How can a small helical protein grip a surface where greasy side chains lie beside arginines, amides and exposed backbone? Covering nonpolar groups is generally favorable, but polar groups that lose their water need new partners. That is the problem this site on a peptidyl-prolyl cis-trans isomerase poses for a 69-residue minibinder.

The target sequence is: MSTAWFDIAYTAPNGTVEQWGRINFRLYDDIVPRTAKNFRDLCTHEQGPEMGYRGSKFHRVIGNFMAQGGDFTRHNGTGGKSIYGEKFADENFIKKHEKPYLLSMANAGPNTNGSQFFITFVPTSHLDGKHVVFGEVADADSEAIVKKMESKSLDSSGRTSGTITIADSGAP

The binder starts as: SLNLTKQEYAYYVIEMNRGVAWLVQNSNPGVVSEEEVDQMLDAIDNGDVERYYELYKPARKRVEEALAQ

Folding the sequences together gives this model.
Amino acid sequence: MSTAWFDIAYTAPNGTVEQWGRINFRLYDDIVPRTAKNFRDLCTHEQGPEMGYRGSKFHRVIGNFMAQGGDFTRHNGTGGKSIYGEKFADENFIKKHEKPYLLSMANAGPNTNGSQFFITFVPTSHLDGKHVVFGEVADADSEAIVKKMESKSLDSSGRTSGTITIADSGAP
Amino acid sequence: SLNLTKQEYAYYVIEMNRGVAWLVQNSNPGVVSEEEVDQMLDAIDNGDVERYYELYKPARKRVEEALAQ
Repeated sequence: MSTAWFDIAYTAPNGTVEQWGRINFRLYDDIVPRTAKNFRDLCTHEQGPEMGYRGSKFHRVIGNFMAQGGDFTRHNGTGGKSIYGEKFADENFIKKHEKPYLLSMANAGPNTNGSQFFITFVPTSHLDGKHVVFGEVADADSEAIVKKMESKSLDSSGRTSGTITIADSGAP
Repeated sequence: SLNLTKQEYAYYVIEMNRGVAWLVQNSNPGVVSEEEVDQMLDAIDNGDVERYYELYKPARKRVEEALAQ
């Protein structure tokens, strides 16, 4: 397993910026090596400053469900791209959405993985076989930051109070 | 208008976002406008499932027909 991280900043509705700290992830390189490499390289900006998560936001956060982000091209859920091109195949569905705090790929249907991902707040088994699970939140301090993200959800449409930003991202 | 529980709506949000993303990824220029995309995203943000599908279904059909050529 490899690791990656996000540094999370929150901008409140009044404009105040809070630094929430680092979410550390463990990635399932042994099960989904292509999917894990894509996420890690977008965290490190291996392909250049425009190819990655730094400065992007969690555009949709639904309490009791998941937080979605990674659209660094359109910032609204319709964009993003992978290190392999615009999209890549579903690698496999071996890992299931069986617990909170998993990383899974968002998509626009079969074999349309780009850069968008979601972090689960609860088990989401209705997504099994449709979304590739490729990692997890690594520790309790990281889980606490994810809980703060969940606390900003306003409604089931996924709007948040304020803006949750990936201020920086990387890998060890 | 549909009367959806929070759980039902959360389910539809994922499917609606997948749909709009599919249109953007597969639309040649001029088949689905940026305005149509923005209107669909606005419908999602406002919980307006009926309006979303009124916009989405014709747009999806146009893109599918263009791809079949």

Every structure and effect on binding described here is a prediction model's presumably reasonable guess, not a measurement. Mutations are always in the binder, and each variant is built on and compared with the running best, initially the starting design.

What happens with E15R/V37L, given that E15 only grazes target K130, and V37 target R74 and T78? The variant scores far below the start, and the model finds no convincing way to dock it. Arginine near a lysine could be repelled, or leucine could fit poorly, but the pair does not separate these possibilities.

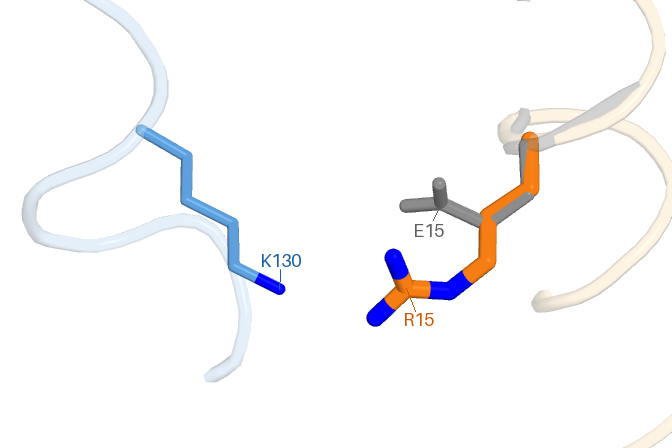
E15R is laid onto the earlier design's pose near target K130, with the old side chain gray, the new one orange and the target's residues blue. Only one of the repeated predictions is pictured each time, with dashes for its possible hydrogen bonds; the text goes by what most predictions agree on, which may be fewer bonds.

What does N17E do to an asparagine that lies against target R60 and hydrogen-bonds to it? The modelled interaction gets much stronger, and this becomes the running best. E17 forms a salt bridge with target R60, hydrogen-bonds to H59 and Q68, and rests against R60 and G77. Its charge probably suits the arginine while its extra length brings more polar partners within reach.

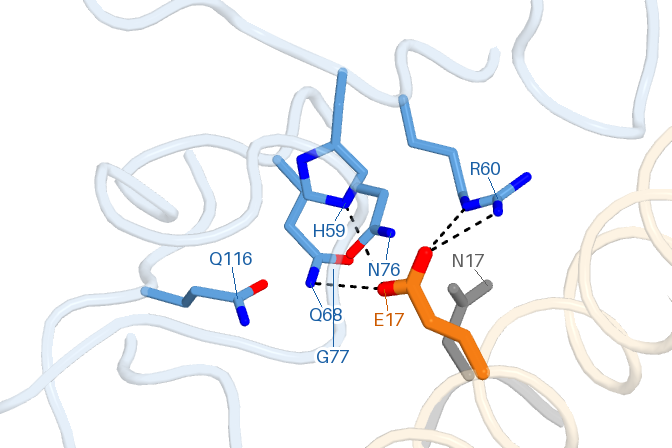
N17E is shown among target H59, R60, Q68 and G77.

How does W22T fare, replacing a tryptophan that just brushes target A108? It is expected to hurt. T22 hydrogen-bonds to the backbone of target A108, and binder R18 gains a bond to the backbone of target N107, so the contacts do not explain the loss.

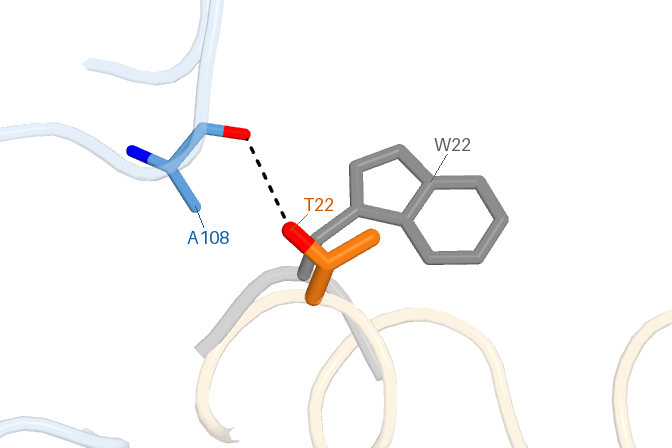
W22T is shown beside target A108.

Does length matter in E17D, which shortens the acid that meets target H59, R60, Q68 and G77? This variant scores below the running best. D17 keeps the salt bridge and packing with target R60 but loses the other three partners, suggesting that glutamate's reach is useful in this particular design.

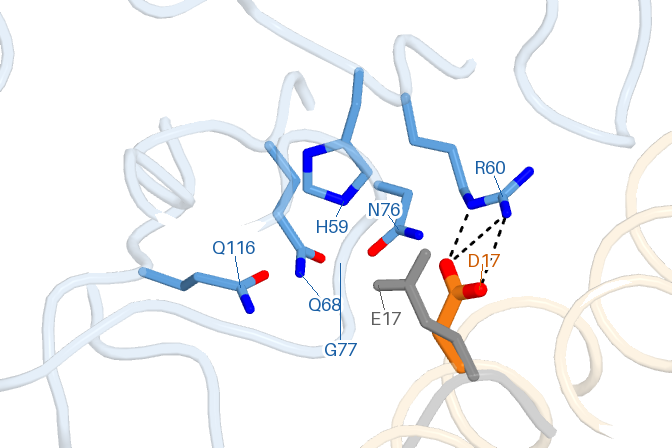
E17D is shown with target H59, R60, Q68 and G77.

What about V37L alone, at the second-helix valine that skims target R74 and T78? The modelled interaction gets far weaker, with no reliable placement of the binder. Such faint contacts do not account for this; perhaps the larger side chain disturbs how the binder's helices sit together.

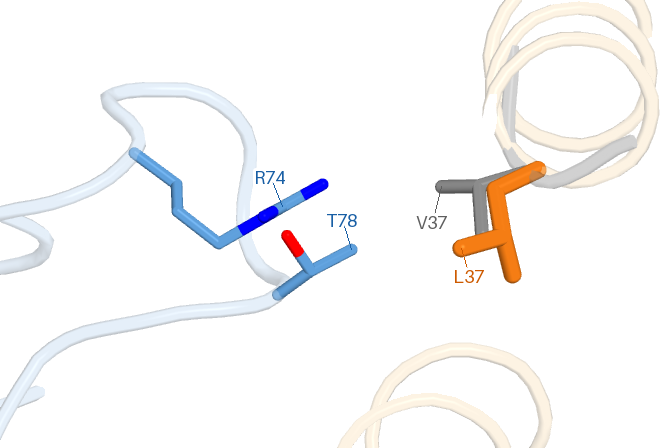
V37L is shown near target R74 and T78.

Binder V13 rests on target R60 and S157, while E17 bonds with target H59, R60 and Q68, so what follows from V13Y/E17Q? The pair is expected to hurt badly, and no credible complex emerges. Glutamine cannot form a salt bridge and tyrosine may crowd the same target arginine, so either could be responsible.

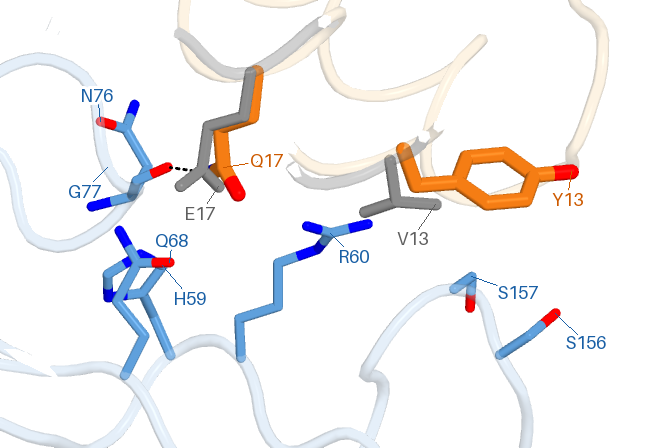
V13Y/E17Q is shown with target H59, R60, Q68 and S157.

What if E17D/R18Y shortens that acid and also replaces the arginine that hydrogen-bonds to target N107 and leans on H131? The result scores far below the running best, and its position on the target is uncertain. E17D alone costs less, which suggests that the rigid tyrosine ring adds to the damage.

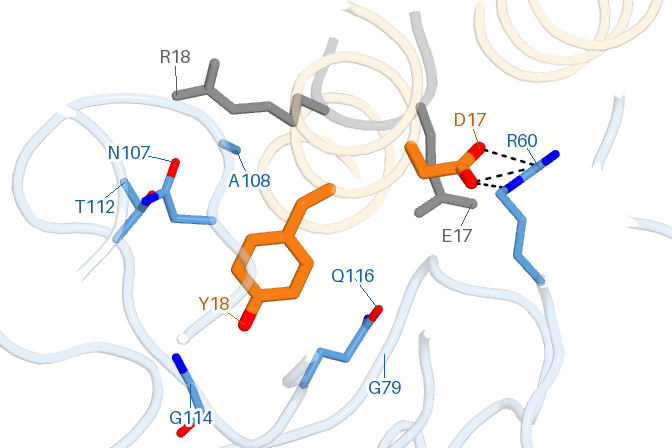
E17D/R18Y is shown with target R60, N107, A108 and Q116.

How does E17D/R18S compare, putting a small polar residue where the arginine meets target N107 and H131? Again the modelled interaction gets much weaker. D17 holds only target R60, while S18 bonds to the backbone of target N107 and touches A108. Binder A10 and V13 also lose contact with target I62 and S157, respectively. Alongside D17, a hydrogen bond from serine seems a poor substitute for arginine's long side chain.

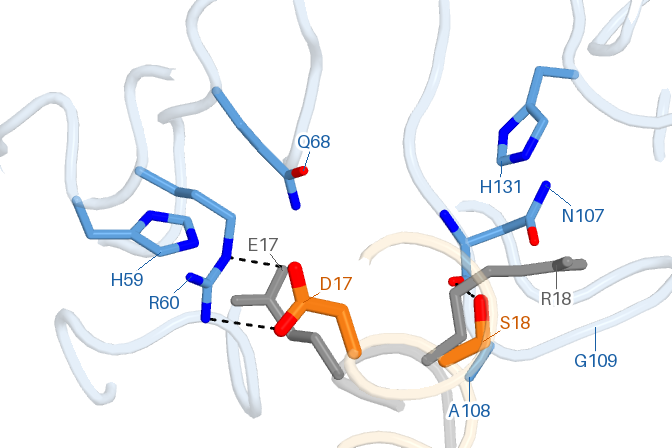
E17D/R18S is shown with target R60, N107, A108 and H131.

Binder E34 forms a salt bridge with target R74, and binder D45 forms one with target R60 while its backbone bonds to S157. What does E34Q/D45E do? It is expected to hurt greatly, leaving no dependable binding arrangement. Neutralizing one acid and lengthening the other may upset both charge pairs, though neither mutation is tested alone.

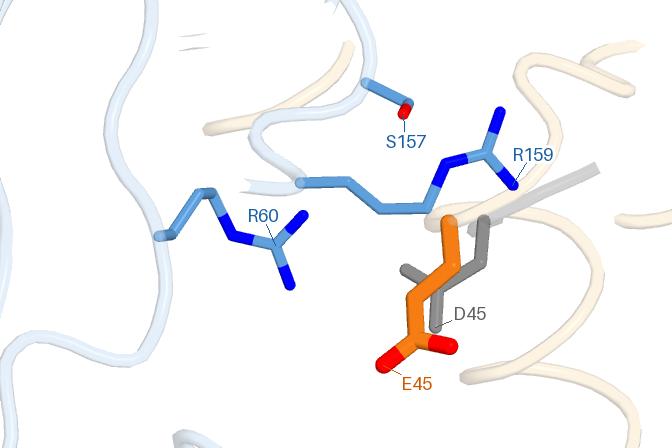
D45E is shown with target R60, S157 and R159.

And Q25V/E34T, which changes a glutamine lightly touching target K87, A108 and T112, along with the acid paired with target R74? It scores far below the running best and cannot be placed with confidence. Losing the charge at binder position 34 is a plausible cause shared with the previous variant, but two beta-branched residues could also destabilize the helices.

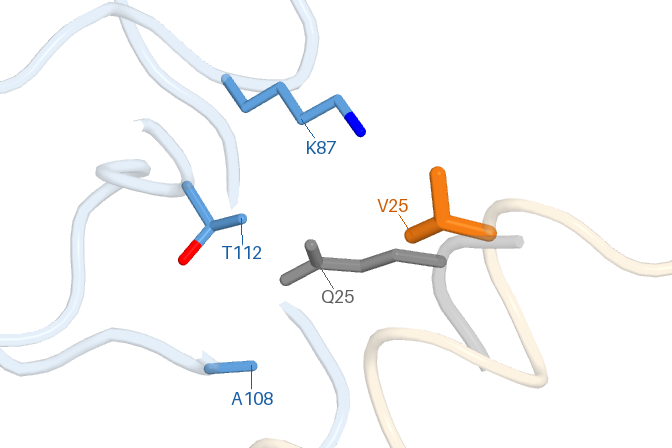
Q25V is shown near target K87, A108 and T112.

Where does R18T/V37M lead, changing the arginine on target N107 and H131 and the valine near target R74 and T78? The modelled interaction gets far weaker, and no clear docking remains. Threonine lacks arginine's reach, and methionine, like leucine, is larger than valine, so both may contribute.

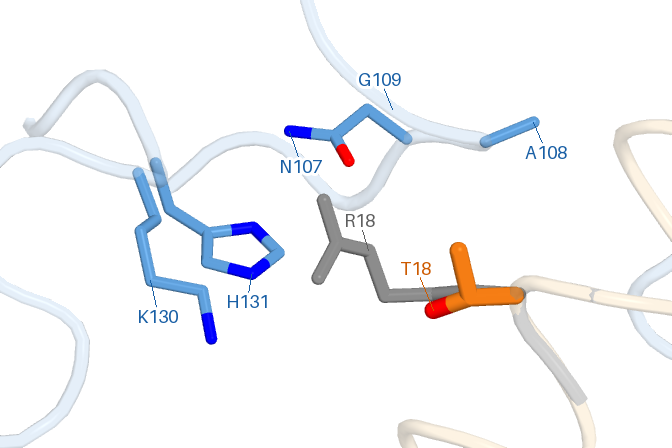
R18T is laid onto the earlier design's pose near target N107, A108 and H131.

What comes of A21I, enlarging an alanine that hardly reaches target G77, T78 and A108? It is expected to hurt considerably. I21 and binder R18 settle against target A108, binder I14 reaches target L127, and binder D42 pairs with target R159. However, binder A10, Y11 and V13 lose their respective contacts with target I62, H126 and S157. A side chain branched so near the backbone may tilt the first helix.

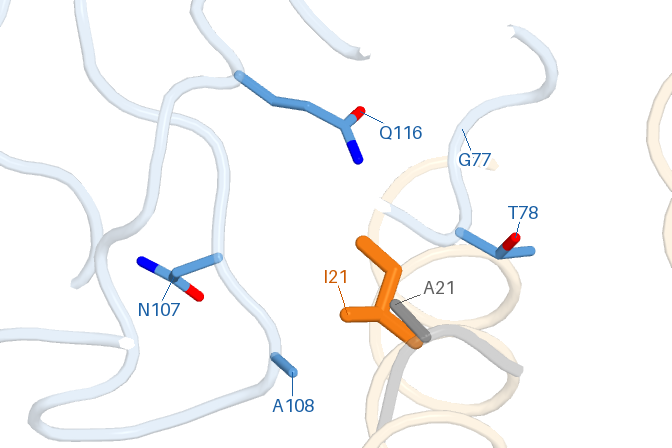
A21I is shown with target G77, T78 and A108.

Does K6P/Y12A matter, when K6 only skims target S156 and Y12 has no lasting target contact? It scores above the running best and takes its place, carrying N17E along. P6 still only skims target S156 and A12 has no steady partner, so the contacts leave the gain unexplained. An effect on the binder's own shape is possible, since proline is often comfortable near the start of a helix.

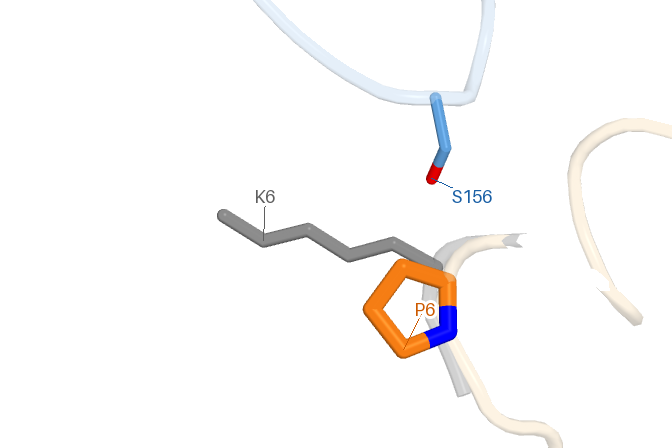
K6P is shown beside target S156.

With binder A21 now resting on target T78, what does A21R bring? The modelled interaction is about unchanged, so alanine stays. R21 hydrogen-bonds to the backbones of target G77 and N107 and lies against T78, N107 and A108, while binder R18 shifts from target H131 to A108. Gains and losses may cancel. Size alone evidently does not explain A21I, as a long, flexible side chain finds room here.

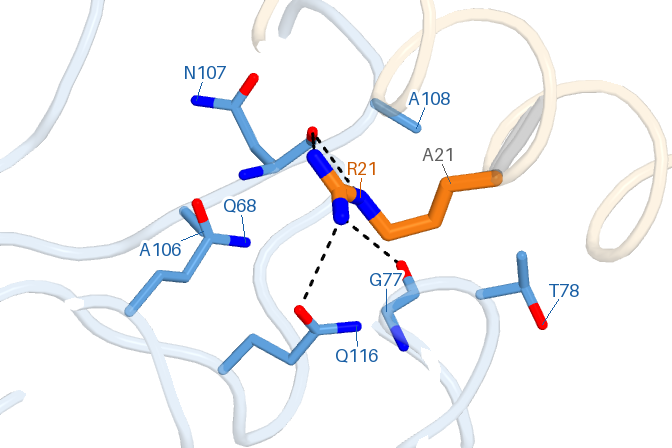
A21R is shown among target G77, T78, N107 and A108.

What about Y9L/I14F, where Y9 lies on target S156 and S157, and I14 on target F65 and M66? The pair is expected to help, and both mutations join the running best. F14 touches target F65, M66, F118, L127 and H131, while L9 keeps only target S156. Backbone hydrogen bonds also appear from binder P6 to target S156, and from binder I44 and G47 to target S157. An aromatic ring filling a largely nonpolar pocket is a likely reason, although L9 may share the credit.

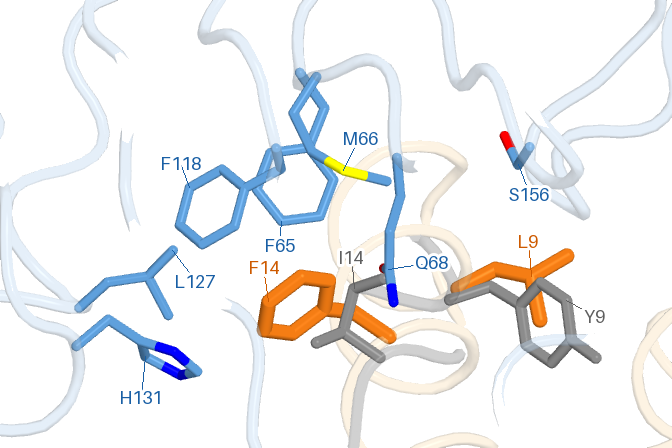
Y9L/I14F is shown with target F65, M66, F118, L127, H131 and S156.

How do two more acids fare in A10E/V24D, replacing an alanine against target I62 and a valine against target R74 and T78? The modelled interaction gets weaker. E10 touches target I62 and S156, and D24 forms a salt bridge with target R74 while staying on T78. Meanwhile binder E34 loses its bridge to that arginine, and the backbone bonds linking binder P6 to target S156 and binder R18 to target N107 disappear. One salt bridge may simply replace another, and a charge beside isoleucine is probably costly.

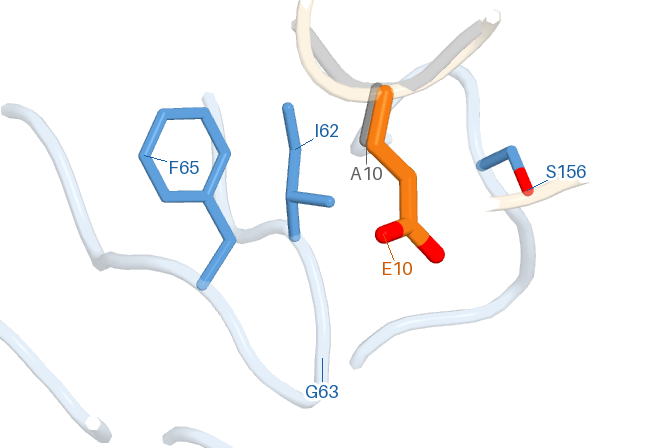
A10E is shown with target I62, F65 and S156.

What is the effect of F14P/R18H, changing the ring in the pocket around target F65 and the arginine on target N107 and H131? The variant scores far below the running best, with no trustworthy bound structure. Proline removes the ring and may kink the helix, while histidine is shorter than arginine and usually neutral; their shares are unknown.

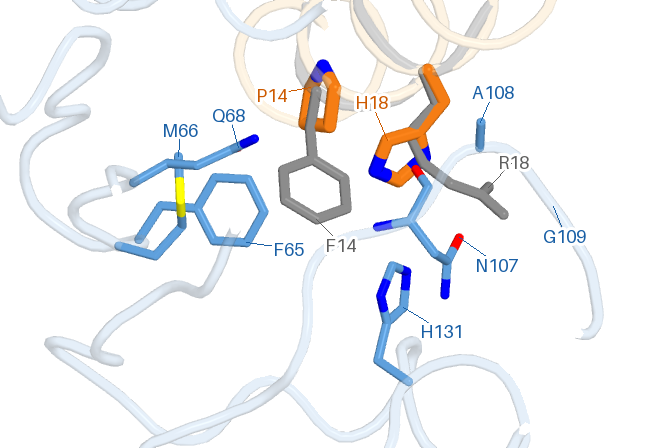
F14P/R18H is laid onto the earlier design's pose near target F65, M66, N107 and H131.

What does E17D do in the present design, where E17 still meets target H59, R60, Q68 and G77? This time it scores about level with the running best, and glutamate is retained. D17 keeps only the salt bridge with target R60, binder I44 and G47 lose their bonds to target S157, and binder W22 gains contact with target A108. The value of glutamate's reach seems to depend on context, perhaps mattering less when packing elsewhere is better.

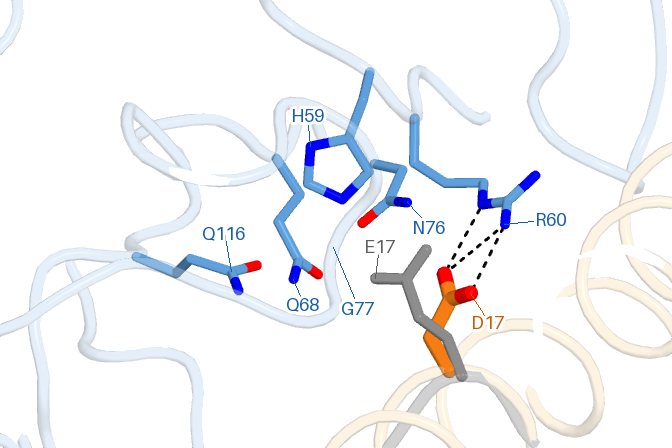
E17D is shown beside target H59, R60, Q68 and G77.

The best design overall carries K6P/Y9L/Y12A/I14F/N17E, scores far above the start and has a confidently predicted interface.

Its sequence is: SLNLTPQELAYAVFEMERGVAWLVQNSNPGVVSEEEVDQMLDAIDNGDVERYYELYKPARKRVEEALAQ

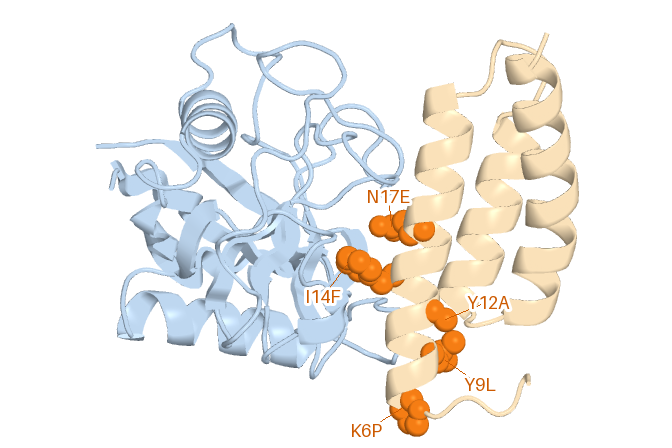
The whole final complex shows the target in pale blue and the binder in pale orange, with side chains that differ from the start as orange spheres.

The predictions favor a first helix that presents an acid at position 17 to target R60. Glutamate also reaches target H59 and Q68, though aspartate does about as well in the final design. They favor phenylalanine at 14 in the pocket of target F65, M66, F118, L127 and H131, tested together with leucine at 9, and arginine at 18 against target N107 and H131. Compact nonpolar residues at binder positions 10, 13, 20 and 24 cover target I62, R60, T78 and R74, and binder P6 with A12 is favored as a pair. On the second helix, the preferred designs keep E34 and D45 opposite target R74 and R60, and valine at 37.

The same predictions argue against isoleucine at binder position 21, threonine at 22 and leucine at 37. With less certainty, because the evidence comes from paired mutations, they also discourage replacing binder R18, neutralizing E34, placing tyrosine at 13 or proline at 14, and adding acids at 10 and 24.